# Fitting a minibinder to a PepSY domain-containing protein

An isoleucine on one of the target's strands plays two roles at this site: its backbone pairs with the first strand of an 87-residue minibinder, and the binder's first helix rests against it. The target is a PepSY domain-containing protein from Neisseria animalis.

Target sequence: MAKTKTLMLTGILALFANGTLAADLPAEIYQPAQAQTIKAEKQNDNEFEYKAELPARSISVSALAEKVTAHAQKQGFLSAKSEIKRDEADLEFKRGRQKLDISIDLEANGKIEYQADLDWEDDN

Starting binder: DYDYKISWLEILSVKKEGDKTFYEIKAKISSPDETKEKILKVWSKSMKEAIDTMFKILDEGVAKAKKEKDASIIDEAYKAAQEALNQ

Co-folded model of the target and the binder:
């Protein structure tokens, strides 16, 4: 059943946090403090997408990029792309057949949009 | 046209040494007529500090090059950023 696979893929489900999807969020994905979750779902067997918003007064783009990079490195990922602008960042990390794509955007409405896409490349 | 903008900073390598970290960062600065890029080799205690300092110094250079209509000021800005982060 899909539930058994999902439970085995989320390594800290026994450790509960206040939040909409902390129990279901893959450990590979950094969850920022003050983040309001917009989307956290398995897109298919090989892809999980997380999207959240943060107040821009709580963290800068470069600071969030630093925290995401540190978390990915702690999870064993290697950085494959790290492009940083004043108001956005595009990061890519790889670990074996896994790829973690990060998008950070400072929006005109004073919020930061944070998106993480974790996927597993098939054998081909 | 002297409408230069910082396109992005790209972190090419990271090497930790004690309480400071060595970074190689490519800084791409573009105008409608040309693109300049330079790899800066810098020391900083954090990625955030390196990025923020490079943006600050390069922004000042970009604004000055535009105001004075002098592209060589971009080259001076690269040198200033390199020097500021090599202490």
């Amino acid at each position: 059943m899909a539930k058994t696979k999902t439970l085995m893929l989320t390594g800290i489900l026994a450790l509960f946090a206040n939040g909409t999807l902390a129990a279901d969020l893959p450990a590979e994905i950094y969850q920022p403090a003050q983040a309001q979750t917009i989307k956290a779902e398995k897109q298919n067997d090989n892809e999980f997408e997380y999207k959240a918003e943060l107040p821009a007064r709580s963290i800068s783009v470069s600071a969030l990029a630093e925290k995401v990079t540190a978390h990915a490195q702690k999870q064993g990922f290697l950085s494959a792309k790290s492009e940083i602008k004043r108001d956005e960042a595009d990061l890519e990390f790889k670990r074996g057949r896994q790829k973690l794509d990060i998008s950070i955007d400072l929006e005109a409405n004073g919020k930061i949009e944070y998106q993480a896409d974790l996927d597993w490349e098939d054998d081909n | 046209d002297y409408d230069y903008k910082i396109s992005w900073l790209e972190i090419l390598s990271v090497k930790k040494e004690g309480d400071k970290t060595f970074y190689e960062i490519k800084a791409k600065i573009s105008s409608p007529d040309e693109t300049k890029e330079k790899i800066l080799k810098v020391w900083s205690k954090s990625m955030k500090e390196a990025i923020d300092t490079m943006f600050k110094i390069l922004d000042e250079g970009v604004a000055k090059a535009k105001k004075e209509k002098d592209a060589s000021i971009i080259d001076e800005a690269y040198k200033a950023a390199q020097e500021a982060l090599n202490q």

Every structure and outcome here comes from computed predictions of the interface, and no affinity is measured. Each variant makes one replacement in the current lead, the best binder so far.

## 1. F to D at position 55

Q: If the binder carried this replacement, would predicted binding strengthen?

A: No, it would weaken. In the binder's helix, F55 lies against target I84, K85 and R86, while the variant has no reliable pose. Aspartate complements the nearby positive charges but probably cannot replace the ring's broad packing surface.

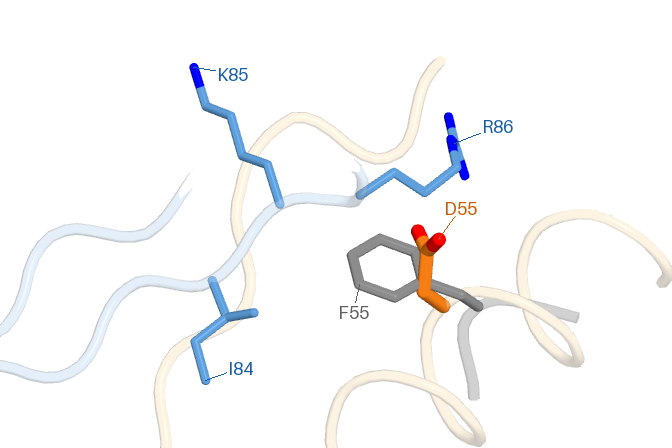
F to D at position 55, overlaid on the earlier pose, with the old side chain gray, the new one orange and target I84, K85 and R86 blue. In every panel, a dashed line is a polar contact in that particular model; the text counts only contacts that most of the models share.

## 2. I to Q at position 11

Q: Say whether this replacement raises predicted binding.

A: It lowers it. Binder I11 touches target S82 and shares a backbone hydrogen bond with it. Glutamine has the same backbone, yet the pose becomes uncertain, suggesting that the nonpolar, strand-favoring side chain supports the pairing.

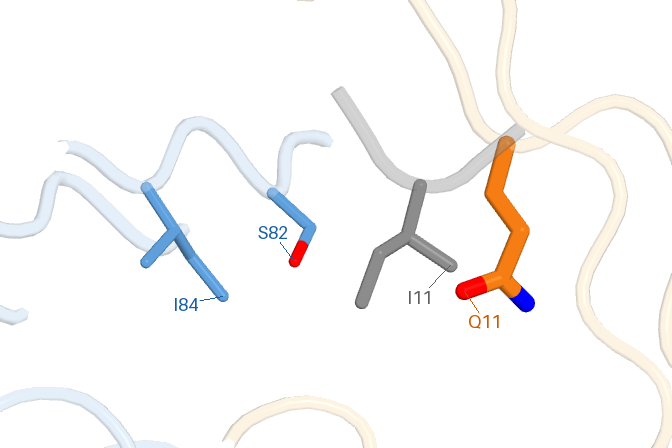
I to Q at position 11, overlaid on the earlier pose beside target S82 and I84.

## 3. M to R at position 47

Q: Is this variant predicted to bind more strongly or weakly than the current lead?

A: More weakly. Binder M47 rests on A65 and E66 of the target's helix, with a backbone hydrogen bond to E66. Arginine yields no dependable pose, perhaps because its charged tip suits this packing role poorly.

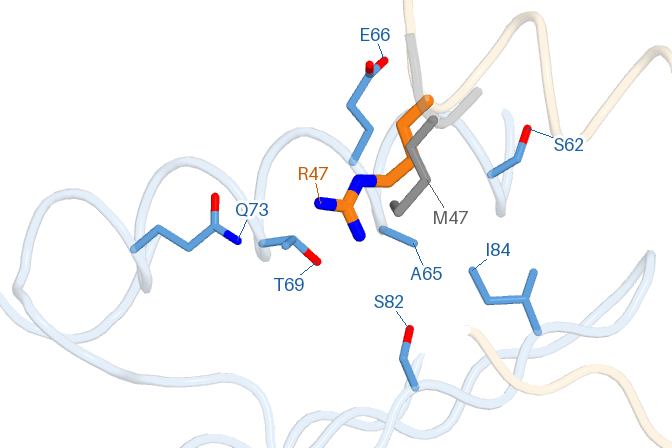
M to R at position 47, overlaid on the earlier pose near target A65, E66 and T69.

## 4. L to Q at position 9

Q: Determine whether modelled binding rises after this replacement.

A: No, it falls. Binder L9 pairs backbone to backbone with target I84, whereas the variant cannot be placed confidently. Leucine's nonpolar bulk may help hold the strand in position.

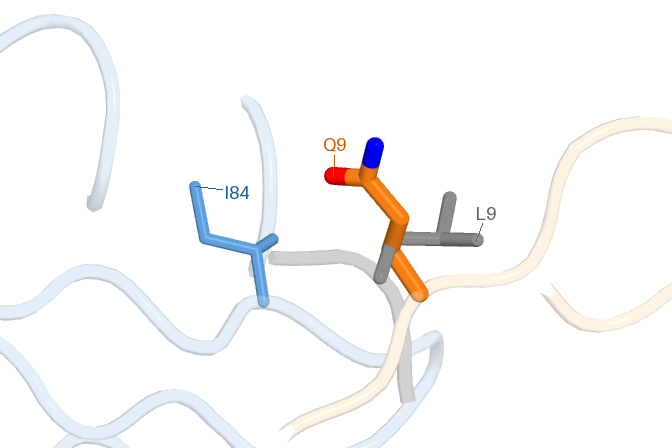
L to Q at position 9, beside target I84.

## 5. I to L at position 6

Q: Does this replacement make the binder stickier in the prediction?

A: No, about equally sticky. Binder I6 only grazes target R86. Leucine, similar in size and chemistry, gains a backbone hydrogen bond to it without clear benefit, so isoleucine stays.

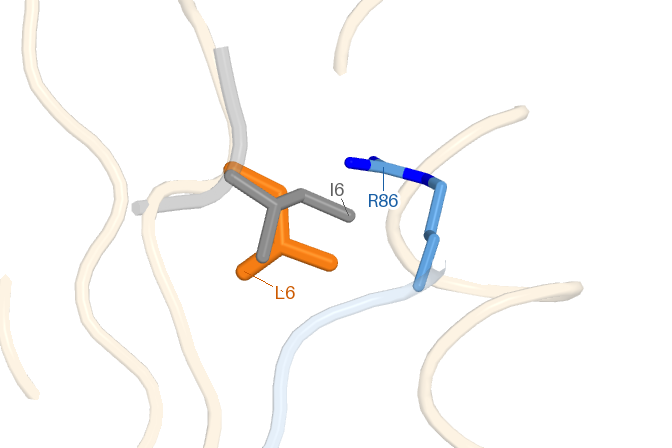
I to L at position 6, beside target R86.

## 6. M to Q at position 47

Q: If the binder carried this replacement, would computed binding strengthen?

A: No, it would weaken. Binder M47's fit against target A65 and E66 gives way to an uncertain pose. Since neutral glutamine and charged arginine both lose ground, methionine's nonpolar character probably matters.

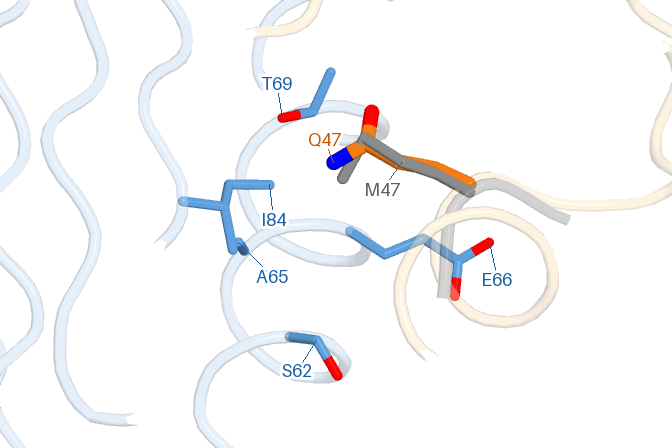
M to Q at position 47, near target A65, E66 and T69.

## 7. L to T at position 9

Q: Say whether this replacement raises predicted binding.

A: It doesn't; it lowers it. Threonine generally suits strands, yet no trustworthy pose remains to show binder L9's former pairing with target I84. Strand preference alone seems insufficient.

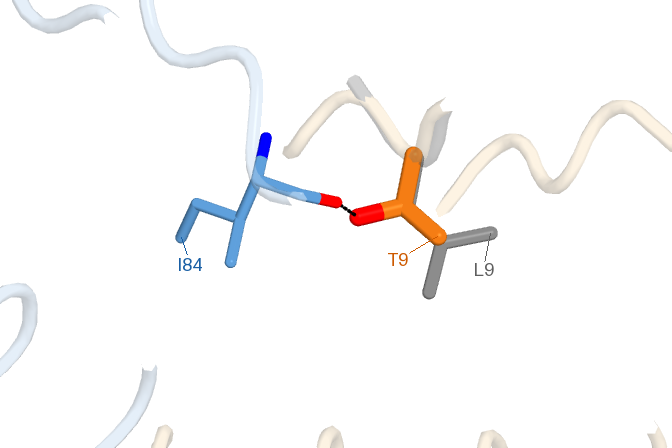
L to T at position 9, beside target I84.

## 8. V to E at position 14

Q: Is this variant a stronger or weaker predicted binder than the current lead?

A: Much stronger, and it becomes the current lead. Binder V14 has no consistent target contact, but the longer, polar glutamate hydrogen-bonds to target Q73. Binder S46 also gains a hydrogen bond to target E66, and binder K48 a backbone one, suggesting better seating along the target's helix.

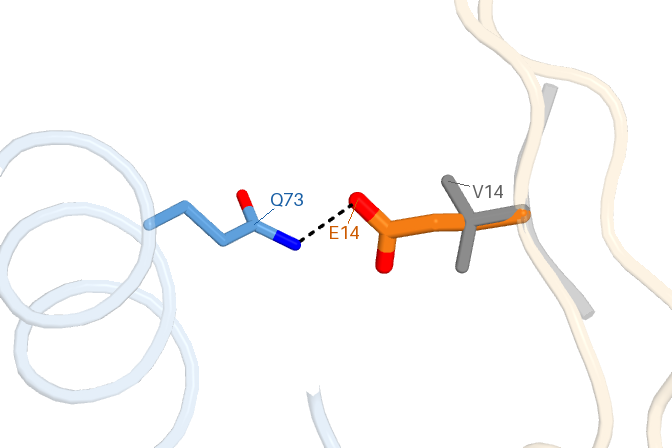
V to E at position 14, beside target Q73.

## 9. D to E at position 52

Q: Determine whether computed binding rises after this replacement.

A: No, it falls. Binder D52 hydrogen-bonds to target S62, and glutamate reaches target S60 as well. The added contact does not explain the decline, though a longer side chain may cost more to hold still.

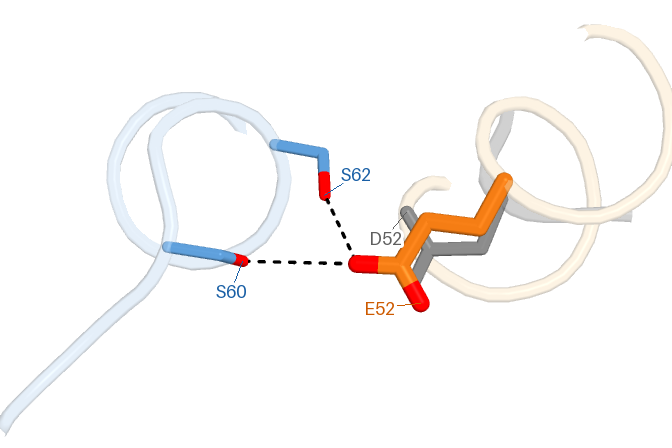
D to E at position 52, beside target S60 and S62.

## 10. K to A at position 48

Q: Does this replacement make the modelled binder stickier?

A: Yes, stickier, and it is carried forward. Binder K48 lies against target S62, A63 and E66. Alanine gives up A63 but keeps the others, including the backbone hydrogen bond to E66. Binder M47 shifts its packing from target T69 to A65 and loses its own backbone bond to E66. A small side chain may fit more comfortably between the helices.

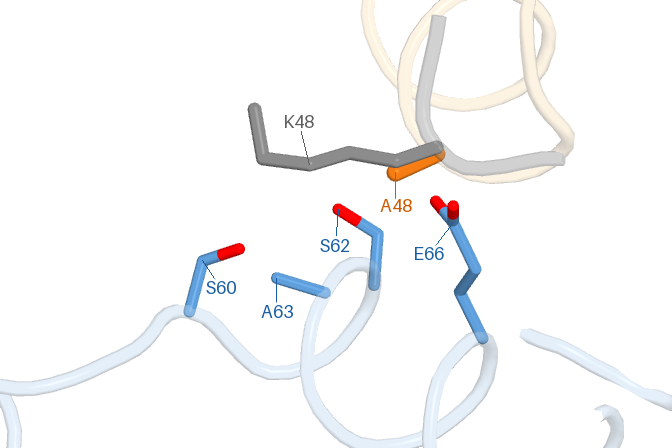
K to A at position 48, near target S62, A63 and E66.

## 11. A to S at position 48

Q: If the binder carried this replacement, would predicted binding strengthen?

A: No, it would stay about the same, so alanine remains. Serine preserves the contacts with target S62 and E66 and adds a hydrogen bond to E66. Small size appears to matter more than that bond.

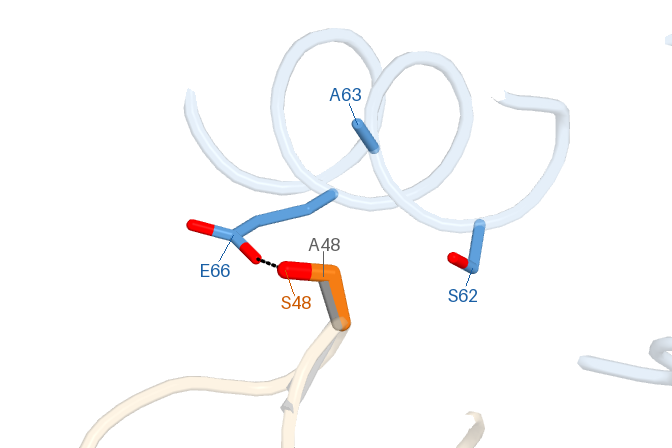
A to S at position 48, near target S62, A63 and E66.

## 12. L to T at position 9

Q: Say whether this replacement raises predicted binding now that the binder carries E14 and A48.

A: It lowers it sharply. Binder L9 still pairs with target I84, and threonine again leaves the pose unresolved. The gains elsewhere apparently cannot compensate for losing leucine.

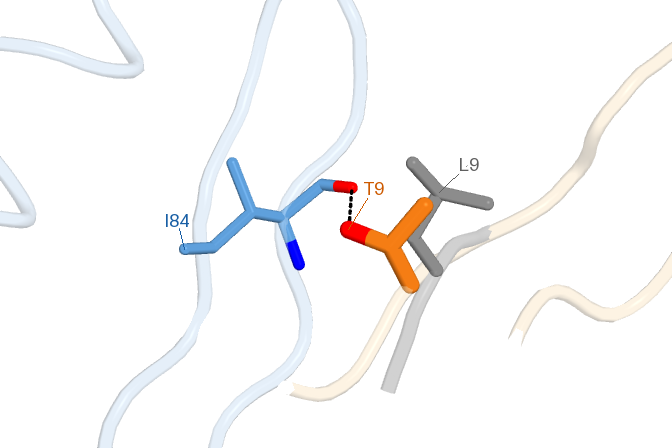
L to T at position 9, with target I84.

## 13. D to H at position 52

Q: Is this variant expected to bind more strongly or weakly than the current lead?

A: Far more weakly. Binder D52 hydrogen-bonds to target S62, while histidine gives no reliable pose. Together with the glutamate result, this suggests that a short hydrogen-bond acceptor fits best.

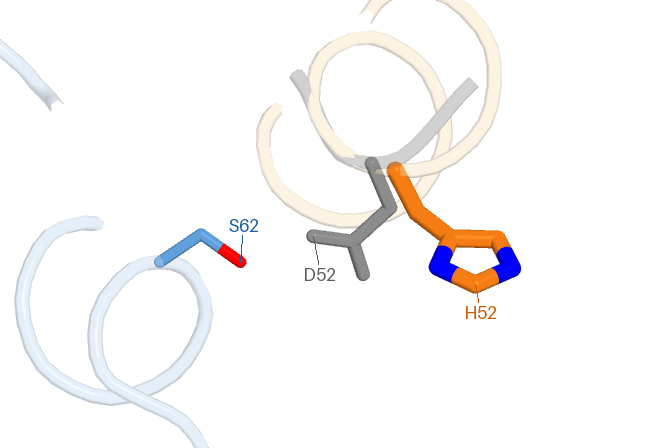
D to H at position 52, beside target S62.

## 14. L to G at position 9

Q: Determine whether modelled binding rises after this replacement.

A: No, it falls steeply. The pose that pairs binder L9 with target I84 becomes uncertain. Glycine may loosen the strand and, like glutamine and threonine, lacks leucine's nonpolar bulk.

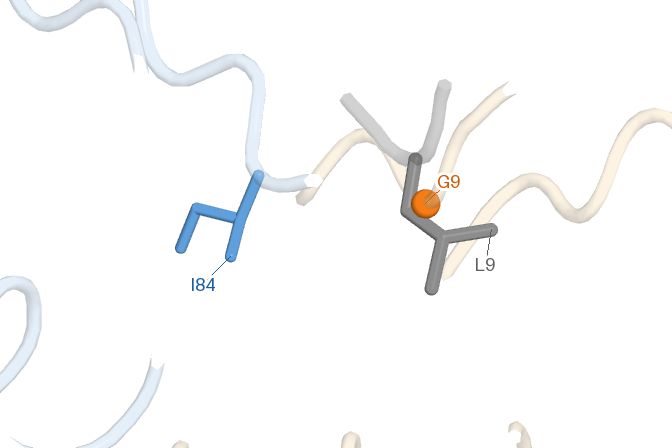
L to G at position 9, beside target I84.

## 15. S to E at position 7

Q: Does this replacement make the binder stickier in the prediction?

A: Yes, much stickier, and the variant becomes the current lead. Serine and glutamate both merely brush target K85, so direct contact does not explain the gain. Elsewhere, binder W8 gains a hydrogen bond to target E83, and binder E10 no longer sits near that like charge. Binder M47 recovers its backbone bond to target E66 and its packing against T69. Longer-range attraction to target K85 and R86 may encourage this adjustment.

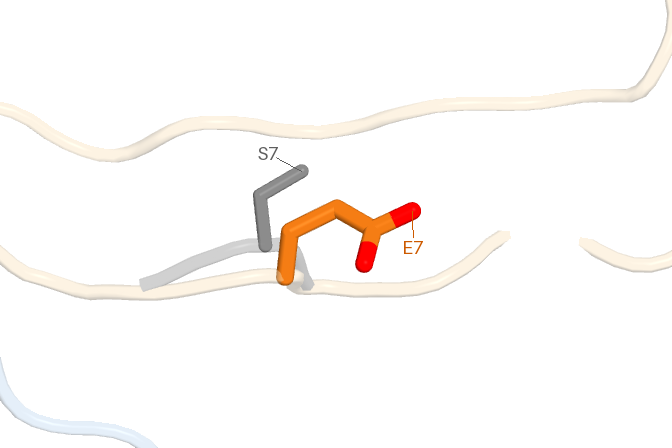
S to E at position 7, with no target residue close enough to be drawn.

## 16. A to I at position 48

Q: If the binder carried this replacement, would computed binding strengthen?

A: No, it would weaken greatly. Isoleucine trades alanine's contact with target S62 for A63 and loses the backbone bond to E66. Binder W8, E14 and S46 also lose their hydrogen bonds to target E83, Q73 and E66, respectively. The branched side chain probably wedges the helices out of alignment.

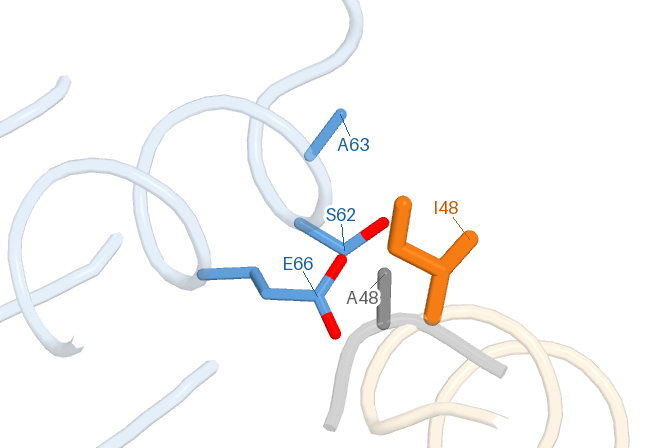
A to I at position 48, near target S62, A63 and E66.

## 17. I to Y at position 6

Q: Say whether this replacement raises predicted binding.

A: It lowers it substantially. Tyrosine settles against target R86, which binder I6 hardly reaches. However, binder W8 loses its hydrogen bond to target E83, and binder S46 and M47 lose theirs to target E66. Unlike leucine, the large ring may disturb the wider interface.

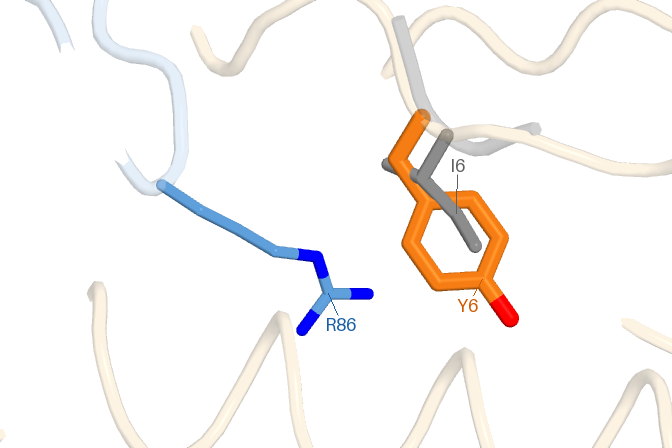
I to Y at position 6, beside target R86.

## What this target wants from a binder

The best design carries S to E at position 7, V to E at position 14 and K to A at position 48. It has a confidently modelled interface and is predicted to bind far better than the start.

Final binder: DYDYKIEWLEILSEKKEGDKTFYEIKAKISSPDETKEKILKVWSKSMAEAIDTMFKILDEGVAKAKKEKDASIIDEAYKAAQEALNQ

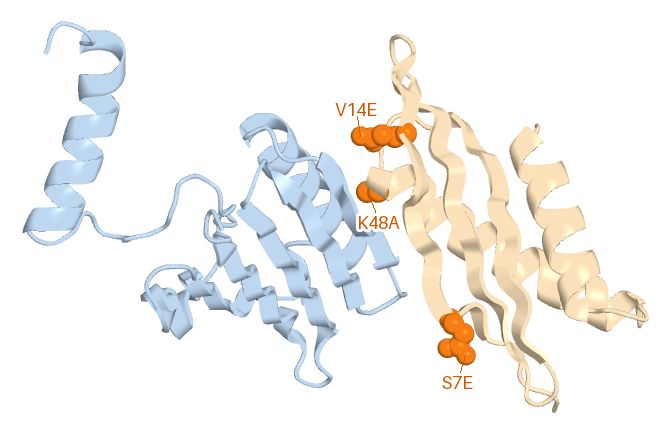
The final complex, with the target pale blue, the binder pale orange and side chains that differ from the start as orange spheres.

The predictions favor a binder strand that pairs with target I84 and S82 through nonpolar L9 and I11, with binder W8 lying against target E83 and K85. They also favor glutamate at position 14, reaching target Q73, and at position 7, where the benefit seems indirect.

On the binder's helix, they favor nonpolar M47, a small residue such as alanine or serine at position 48, short D52 facing target S62, and aromatic F55 against target K85 and R86. Binder S46 hydrogen-bonds to target E66, binder I51 contacts target S62 and I84, and binder D59 forms a salt bridge with target R86, although these three, like W8, are never varied.

The predictions argue against polar replacements at positions 9, 11, 47 and 55, glycine at 9, larger side chains at 48 and 52, and tyrosine at 6. An added local contact is no guarantee of better predicted binding, especially when hydrogen bonds are lost elsewhere.